# Substitutions in a nanobody against a Falsirhodobacter Lrp/AsnC regulator

A helical tyrosine set between two nearby aspartates marked the binding site on the target, an Lrp/AsnC family transcriptional regulator from Falsirhodobacter. It offered an aromatic surface in acidic surroundings, beside a strand whose backbone was available for pairing. All complexes of nanobody and target were modelled, so both the structures and the binding outcomes are predictions, not measurements.

Target sequence, possibly one domain of the protein: MICVFVQFRCAPGKTYEVADAIYDREVVSELYSTSGEWDLMAKVYIPEGSDVGHWLSERLFDIPHIQRTLTTMTFKAF

Starting nanobody: DVQLQESGGGSVQAGGSLTLSCTASGLDVKKVRNGWYRQAPGKERELIATIYTERFFIYKDSVQGRFIITRDNTGDNTKSTVTLQMNRLKPEDTAVYYCNTWDRNTKTETWGQGTRVTVSS

Structure prediction before any mutation:
């Protein structure tokens, strides 16, 4: 499993709706609201050798009201 | 049926702290989302904090960094206590605060009766 972090910018007033949908997908290990440019921050574990962009798109990015995402790859915990 | 009991409201000076409590029973804690709403005079009720698990919680921007939602469940998973720790309170936080549950199995929403919080300047 590889660990990635995904940040979401949601349509105004829709952050809770997006969070509900993310929770129901059962693919995210942690989710937090954040201040600033982004609304949500998720911690996601993905099978090694997966196409990360495709894996996330199939499972998360089709949720309505997501305006932008930023995926931060990780390589090794220190 | 789900039963909710709120407590902890009252009056404080600006800058002060309060802890609200909501005891929920008659539920499957693994299938329930808990929330806190508030309604200020002349305003619509607004969702300010939601908790699904200890690592899955969302705040409204206006309370982010000041309020802390937590949930503590009984060992048999039929009861929970949902707590809202409110810090650095402002007069704008004056409202009736409601705890809320959403049961994902039954698709039902349950509300507490509300507890009044007054923050004086």
């Amino acid at each position: 499993m590889i660990c990635v972090f995904v940040q979401f910018r949601c349509a105004p007033g829709k952050t809770y709706e997006v969070a509900d949908a993310i929770y129901d997908r059962e693919v995210v290990s942690e989710l937090y609201s954040t201040s600033g440019e982004w609304d949500l921050m998720a911690k996601v574990y993905i099978p090694e050798g997966s196409d990360v962009g495709h894996w996330l798109s199939e499972r998360l990015f089709d949720i309505p009201h997501i305006q932008r995402t930023l995926t931060t790859m990780t390589f090794k915990a220190f | 049926d789900v039963q909710l009991q709120e407590s902890g409201g009252g009056s404080v000076q600006a800058g002060g702290s309060l802890t609200l409590s909501c005891t929920a029973s008659g539920l499957d804690v693994k299938k329930v989302r808990n929330g806190w709403y508030r309604q200020a005079p002349g305003k619509e009720r607004e969702l300010i904090a939601t908790i699904y698990t200890e690592r899955f919680f969302i705040y409204k921007d206006s309370v982010q960094g000041r309020f802390i939602i937590t949930r503590d469940n009984t060992g048999d998973n039929t009861k929970s206590t949902v707590t809202l720790q409110m810090n650095r309170l402002k007069p704008e936080d004056t409202a009736v605060y409601y705890c809320n549950t959403w049961d994902r199995n039954t698709k039902t929403e349950t509300w507490g009766q509300g507890t009044r919080v007054t923050v004086s300047s």

Residues were numbered sequentially along each chain, not by an antibody scheme. In the starting model, the binder's CDR2 formed backbone hydrogen bonds with target L31 and S33, while its F56 and I58 reached both strand and helix. Binder R33 and Y52 engaged target D20, binder R104 met target Y23 and D24, and binder L47 and T50 rested against target Y16. Each variant was compared with the reference, the best design up to that point. All substitutions were in the binder.

## F56M

The CDR2 substitution F56M was predicted to improve binding. Phenylalanine had lain against target I22, Y23 and L31. Methionine gave up I22, kept Y23 and L31, and extended to target V28, S29 and E30, suggesting that its flexible chain could follow the surface from helix to strand. This variant became the reference.

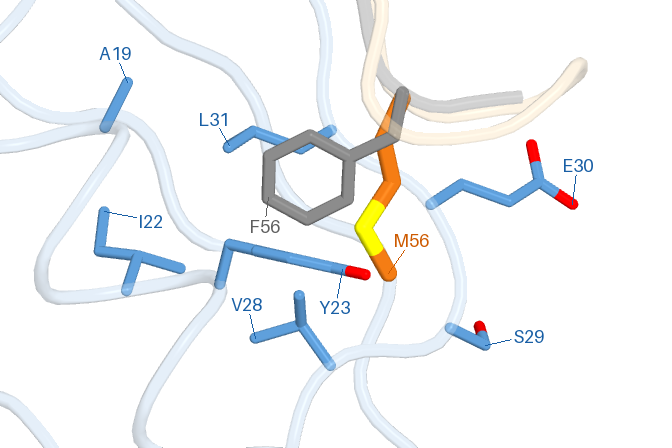
F56M, with the old side chain in gray, the new one in orange and target residues, including Y23, V28 and L31, in blue. Each close-up shows one of several predicted models, with close polar atoms joined by dashes; the text counts only contacts that most of the models share.

## Y52L, I58F and R104L

Combining Y52L and I58F in CDR2 with R104L in CDR3 greatly reduced predicted binding. In the reference, Y52 hydrogen-bonded to target D20, I58 sat among target Y16, A19, L31 and L40, and R104 formed salt bridges with target D24 and E26. Leucines could not supply those polar interactions, and phenylalanine may have been too bulky. The variant could not be placed reliably, leaving the cause unresolved.

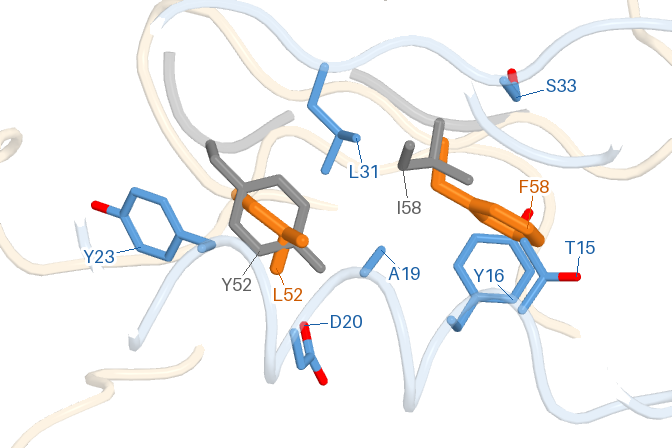
I58F and Y52L laid onto the reference pose, near target Y16, D20, Y23 and L31.

## Y52W, I58H and Y59H

The CDR2 substitutions Y52W, I58H and Y59H were together predicted to impair binding severely, and no dependable complex emerged. Tryptophan lacked the tyrosine hydroxyl near target D20, while histidine at 58 brought polarity to a largely hydrophobic patch. Y59 had bonded to target S33 through the backbone, so the importance of its side chain was less clear.

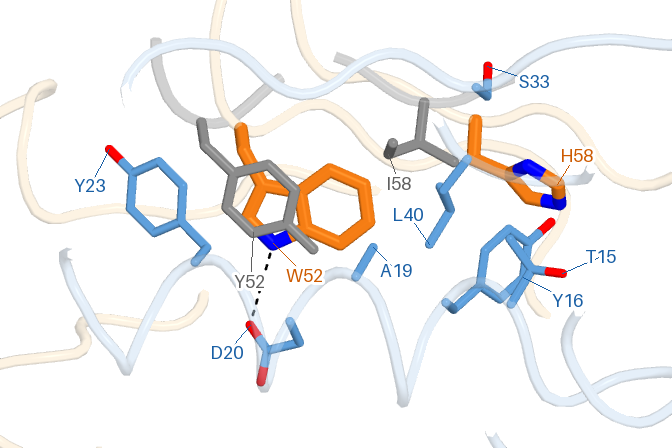
I58H and Y52W with target Y16, D20, Y23 and L40.

## Y52L

On its own, Y52L sharply diminished predicted binding. Tyrosine had packed against target A19, D20 and Y23 and hydrogen-bonded to both the side chain and the backbone of D20. With leucine, the binder had no well-defined placement. A shorter, branched, nonpolar residue probably reproduced neither the bonding nor the fit against the helix.

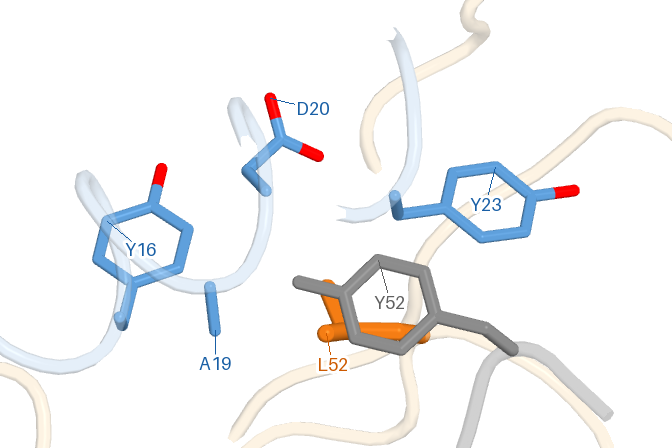
Y52L beside target Y16, A19, D20 and Y23.

## V29A, N34M and F57T

A variant carrying V29A and N34M in CDR1 and F57T in CDR2 was expected to hurt binding. Threonine preserved the backbone pairing with target L31 and S33 but lost the ring's contact with target Y32, and binder I58 no longer reached target L40. Neither CDR1 position touched the target consistently before or after, so any effect they had was presumably indirect.

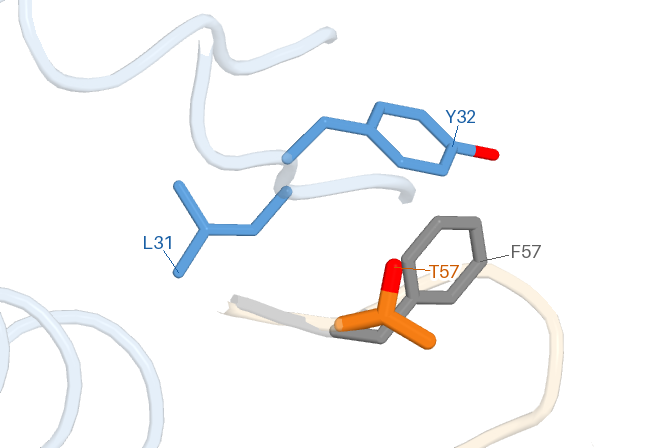
F57T beside target L31 and Y32.

## Y52N, F57Y and Y59F

Predicted binding fell steeply with Y52N, F57Y and Y59F, and the modelled arrangement was too uncertain to interpret. The changes at 57 and 59 only added or removed a hydroxyl along the segment paired with the target strand. Asparagine at 52 seemed the likelier cause: although polar, it lacked the reach and ring that tyrosine had presented to target D20 and Y23.

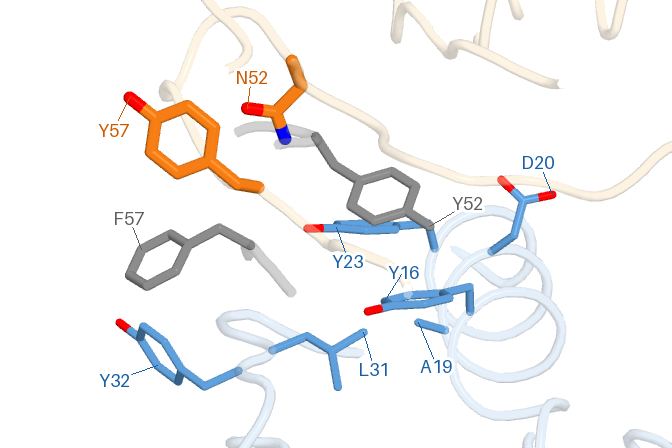
F57Y and Y52N with target D20, Y23, L31 and Y32.

## R33E, Y52S and I58V

Together, R33E, Y52S and I58V were predicted to diminish binding greatly. Glutamate replaced a CDR1 salt bridge to target D20 with a potentially repulsive charge, and serine removed the ring lying against that same aspartate. Valine shortened the side chain between the target's helix and strand. No reliable complex was obtained, and the separate effects could not be distinguished.

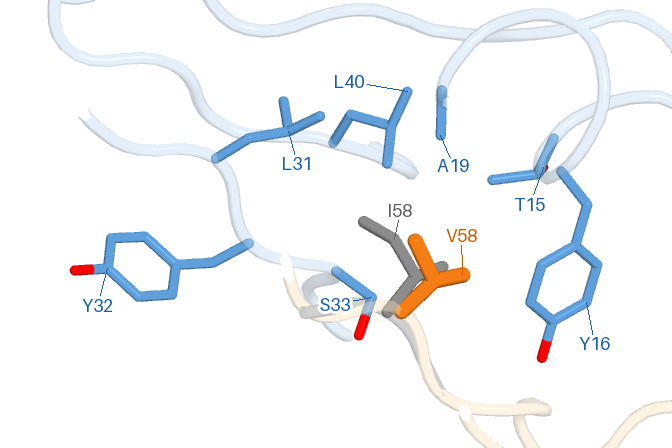
I58V superimposed on the reference pose, among target Y16, A19, L31 and L40.

## R33Y, M56N and I58N

The combination of R33Y, M56N and I58N was expected to hurt binding badly. It removed a positive charge paired with target D20 and placed small amides where M56 and I58 had covered target V28, L31 and L40. Poorer charge pairing and hydrophobic burial were both plausible explanations, although the new contacts could not be established.

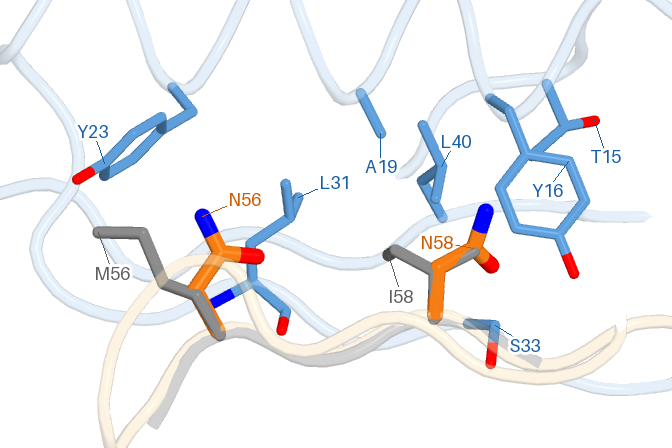
I58N and M56N laid onto the reference pose, near target Y16, Y23, L31 and L40.

## F57T

F57T alone left predicted binding essentially unchanged, and the reference was retained. Packing against target Y32 disappeared, as did the contact of binder I58 with target L40, but strand pairing survived and binder R55 gained a backbone hydrogen bond to target Y32. The ring thus appeared dispensable, implying that the earlier decline with V29A and N34M involved at least one of those substitutions.

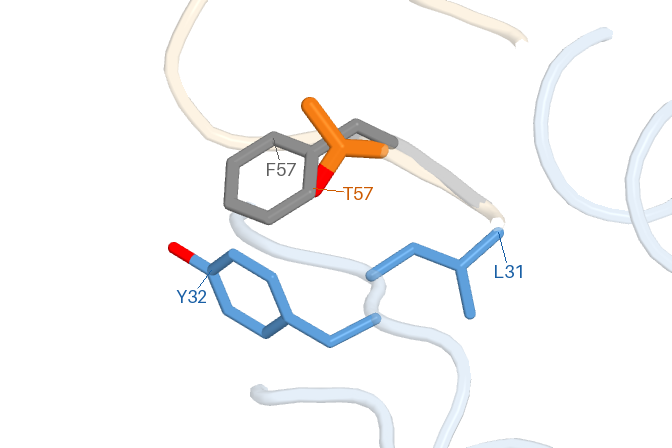
The single substitution F57T with target L31 and Y32.

## F57W

Enlarging the same residue through F57W was predicted to impair binding. Tryptophan kept both the backbone bonds to target L31 and S33 and the packing against target Y32. Binder I58 lost target L40, but that had also happened without penalty in F57T, so the contacts did not explain the decline.

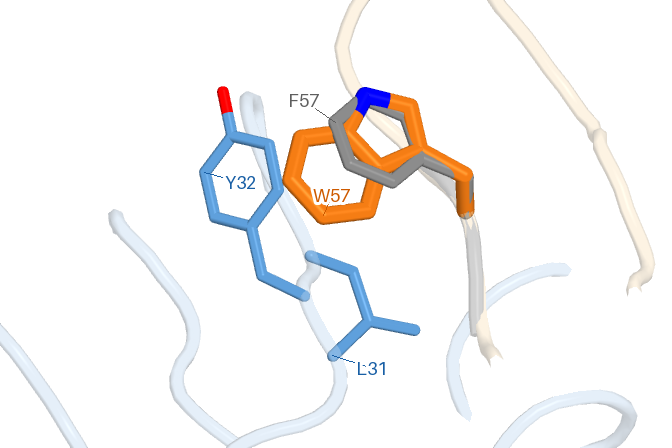
F57W next to target L31 and Y32.

## F57T, I58V and W102R

Introducing F57T, I58V and W102R together was predicted to boost binding. In CDR3, W102 had made no lasting target contact, whereas arginine formed a salt bridge with target D20. Threonine maintained the strand pairing, and valine kept target Y16, S33 and L40 while releasing A19, L31 and Y32.

Elsewhere, binder K107 took over the salt bridge to target D24 from binder R104, which now packed against that residue. Target Y23 gained a backbone hydrogen bond with binder K30 and lost contact with binder M56. Added positive charge at the acidic helix was a plausible source of the gain, but W102R was not tested alone. All three substitutions entered the new reference.

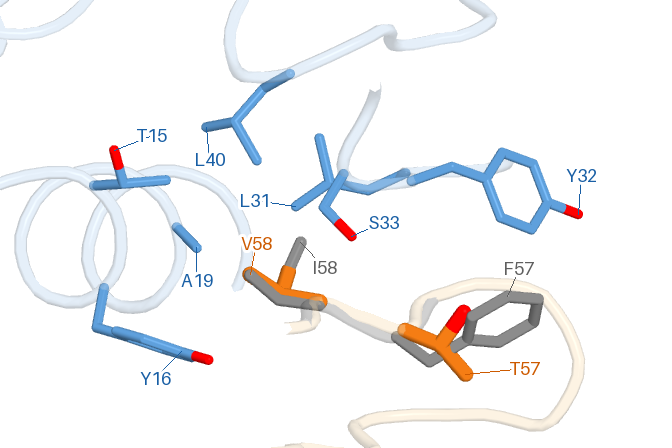
I58V and F57T with target Y16, L31, Y32, S33 and L40.

## R33K, R55I and Y59R

With R33K, R55I and Y59R, predicted binding was greatly reduced and no trustworthy placement was found. Lysine kept the charge facing target D20 but shortened its reach. Isoleucine removed a positive residue beside target E30, and arginine replaced an aromatic residue that had made a backbone bond to target S33. Any of these could have contributed.

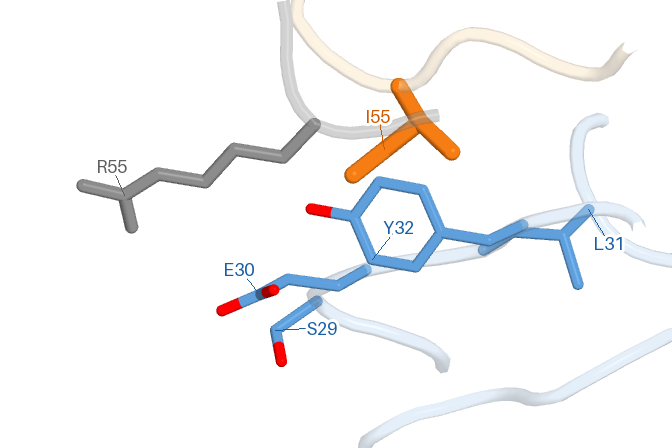
R55I overlaid on the reference pose, beside target S29, E30, L31 and Y32.

## M56F

The reversion M56F made no appreciable difference to predicted binding and was not adopted. Phenylalanine exchanged target S29 and E30 for I22 and Y23, and binder R104 recovered its salt bridge to target D24. Meanwhile, binder Y52 lost target A19 and its bond to the D20 backbone, and binder K30 released target Y23. These shifts apparently balanced, suggesting that methionine's earlier advantage depended on the surrounding sequence.

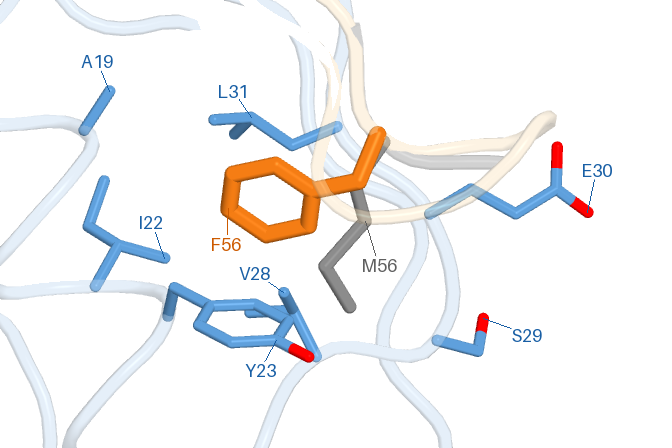
M56F among target I22, Y23, V28, E30 and L31.

## Y52M

Y52M was predicted to diminish binding. Methionine still lay against target A19 and Y23 but made no hydrogen bonds to target D20, and a restored salt bridge between binder R104 and target D24 evidently did not compensate. The penalty was milder than for leucine, perhaps because an unbranched chain fitted better or because this reference also held D20 through binder R102.

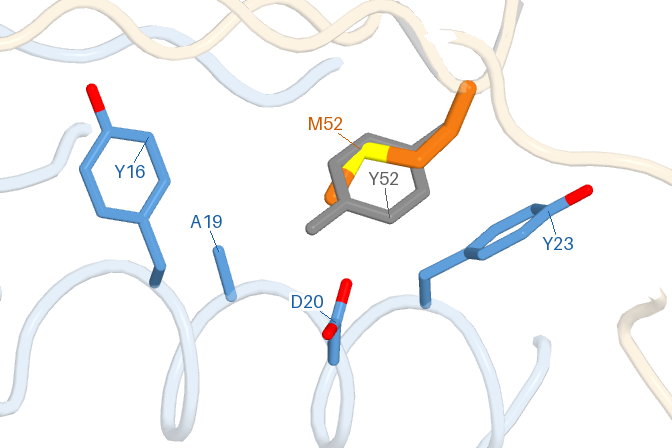
Y52M facing target Y16, A19, D20 and Y23.

## R33H

Predicted binding was about the same after R33H, so the reference kept arginine. Histidine only grazed target D20 and Y23, and the salt bridge from this position was lost. That bridge appeared dispensable here, possibly because binder R102 also paired with D20.

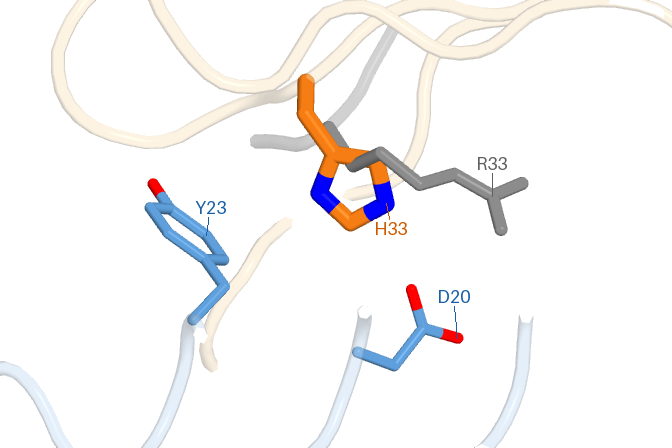
R33H near target D20 and Y23.

## V32L, R55L and M56I

The variant combining V32L, R55L and M56I was expected to hurt binding severely. Leucine at 55 retained contact with target E30 and backbone pairing with target L31, but lost the positive charge and the backbone bond to target Y32. Isoleucine at 56 traded target V28 and S29 for Y23, while binder position 32 lost its marginal contact with Y23. Binder Y52 also parted from target A19 and the D20 backbone. Charge loss and altered packing may have combined, but neither was isolated.

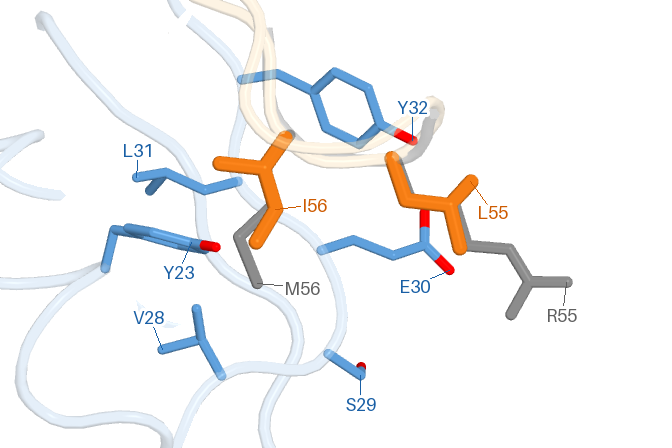
M56I and R55L with target Y23, V28, E30 and L31.

## N34M, M56F and N105T

Predicted binding was improved by N34M, M56F and N105T, which were carried forward as the reference. Phenylalanine left target S29 and E30 and settled against A19, I22, Y23, V28 and L31. Apart from A19, the contact changes matched those of the neutral M56F reversion. Neither position 34 in CDR1 nor 105 in CDR3 steadily touched the target, so the contacts did not readily explain the gain; an effect on loop conformation was possible.

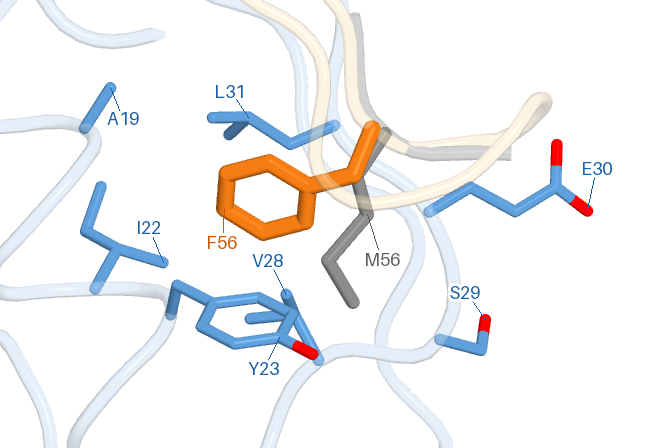
M56F with target A19, I22, Y23, V28 and L31.

## F56Y

Adding a hydroxyl through F56Y left predicted binding effectively unchanged. Tyrosine hydrogen-bonded to the backbone of target A19 and Y23 and kept most of the ring's packing, though not that with target I22. The new bonds may only have repaid the cost of burying a polar group. Phenylalanine was retained.

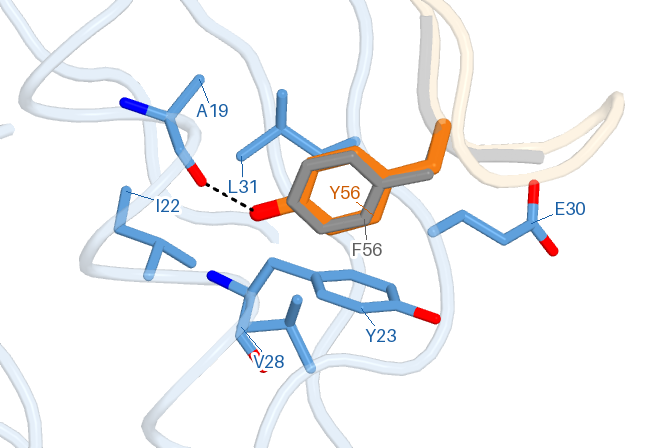
F56Y among target A19, I22, Y23, V28 and L31.

## The final design and the target's preferences

The best design carried N34M, F57T, I58V, W102R and N105T, with the original phenylalanine restored at 56. Its interface was modelled with confidence, and its predicted binding was greatly improved over the start.

Final nanobody: DVQLQESGGGSVQAGGSLTLSCTASGLDVKKVRMGWYRQAPGKERELIATIYTERFTVYKDSVQGRFIITRDNTGDNTKSTVTLQMNRLKPEDTAVYYCNTRDRTTKTETWGQGTRVTVSS

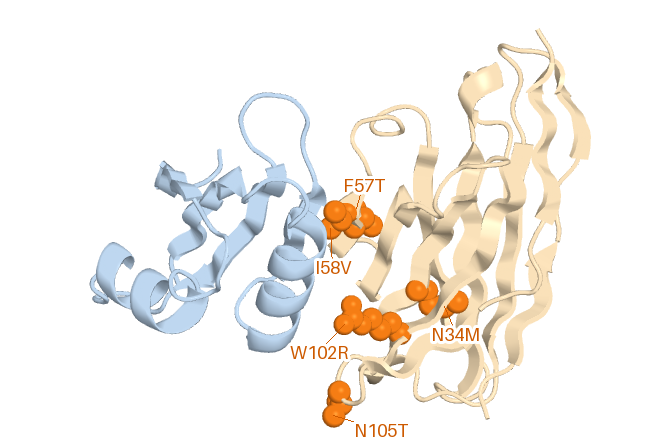
The whole final complex, with the target in pale blue, the binder in pale orange and side chains that differ from the start as orange spheres.

The predictions favored a binder whose CDR2 paired with the target strand at L31 and S33 through positions 55, 57 and 59. At 57, threonine served as well as phenylalanine, whereas tryptophan was unfavorable. Between strand and helix, the preferred designs had methionine or phenylalanine at 56, with tyrosine tolerated, and isoleucine or valine at 58. Polar or aromatic residues at 58 and aliphatic replacements for R55 appeared only in poorly performing combinations, making them risks without individual proof.

At the target's acidic helix, the predictions favored tyrosine at binder position 52, where it could both cover target Y23 and hydrogen-bond to target D20. Every variant that replaced it had reduced predicted binding, making this the clearest change to avoid. Around that tyrosine, the favored surface was positively charged, with binder R102 and the more dispensable R33 facing target D20, binder R104 bridging target D24 and E26, and binder K107 also pairing with D24.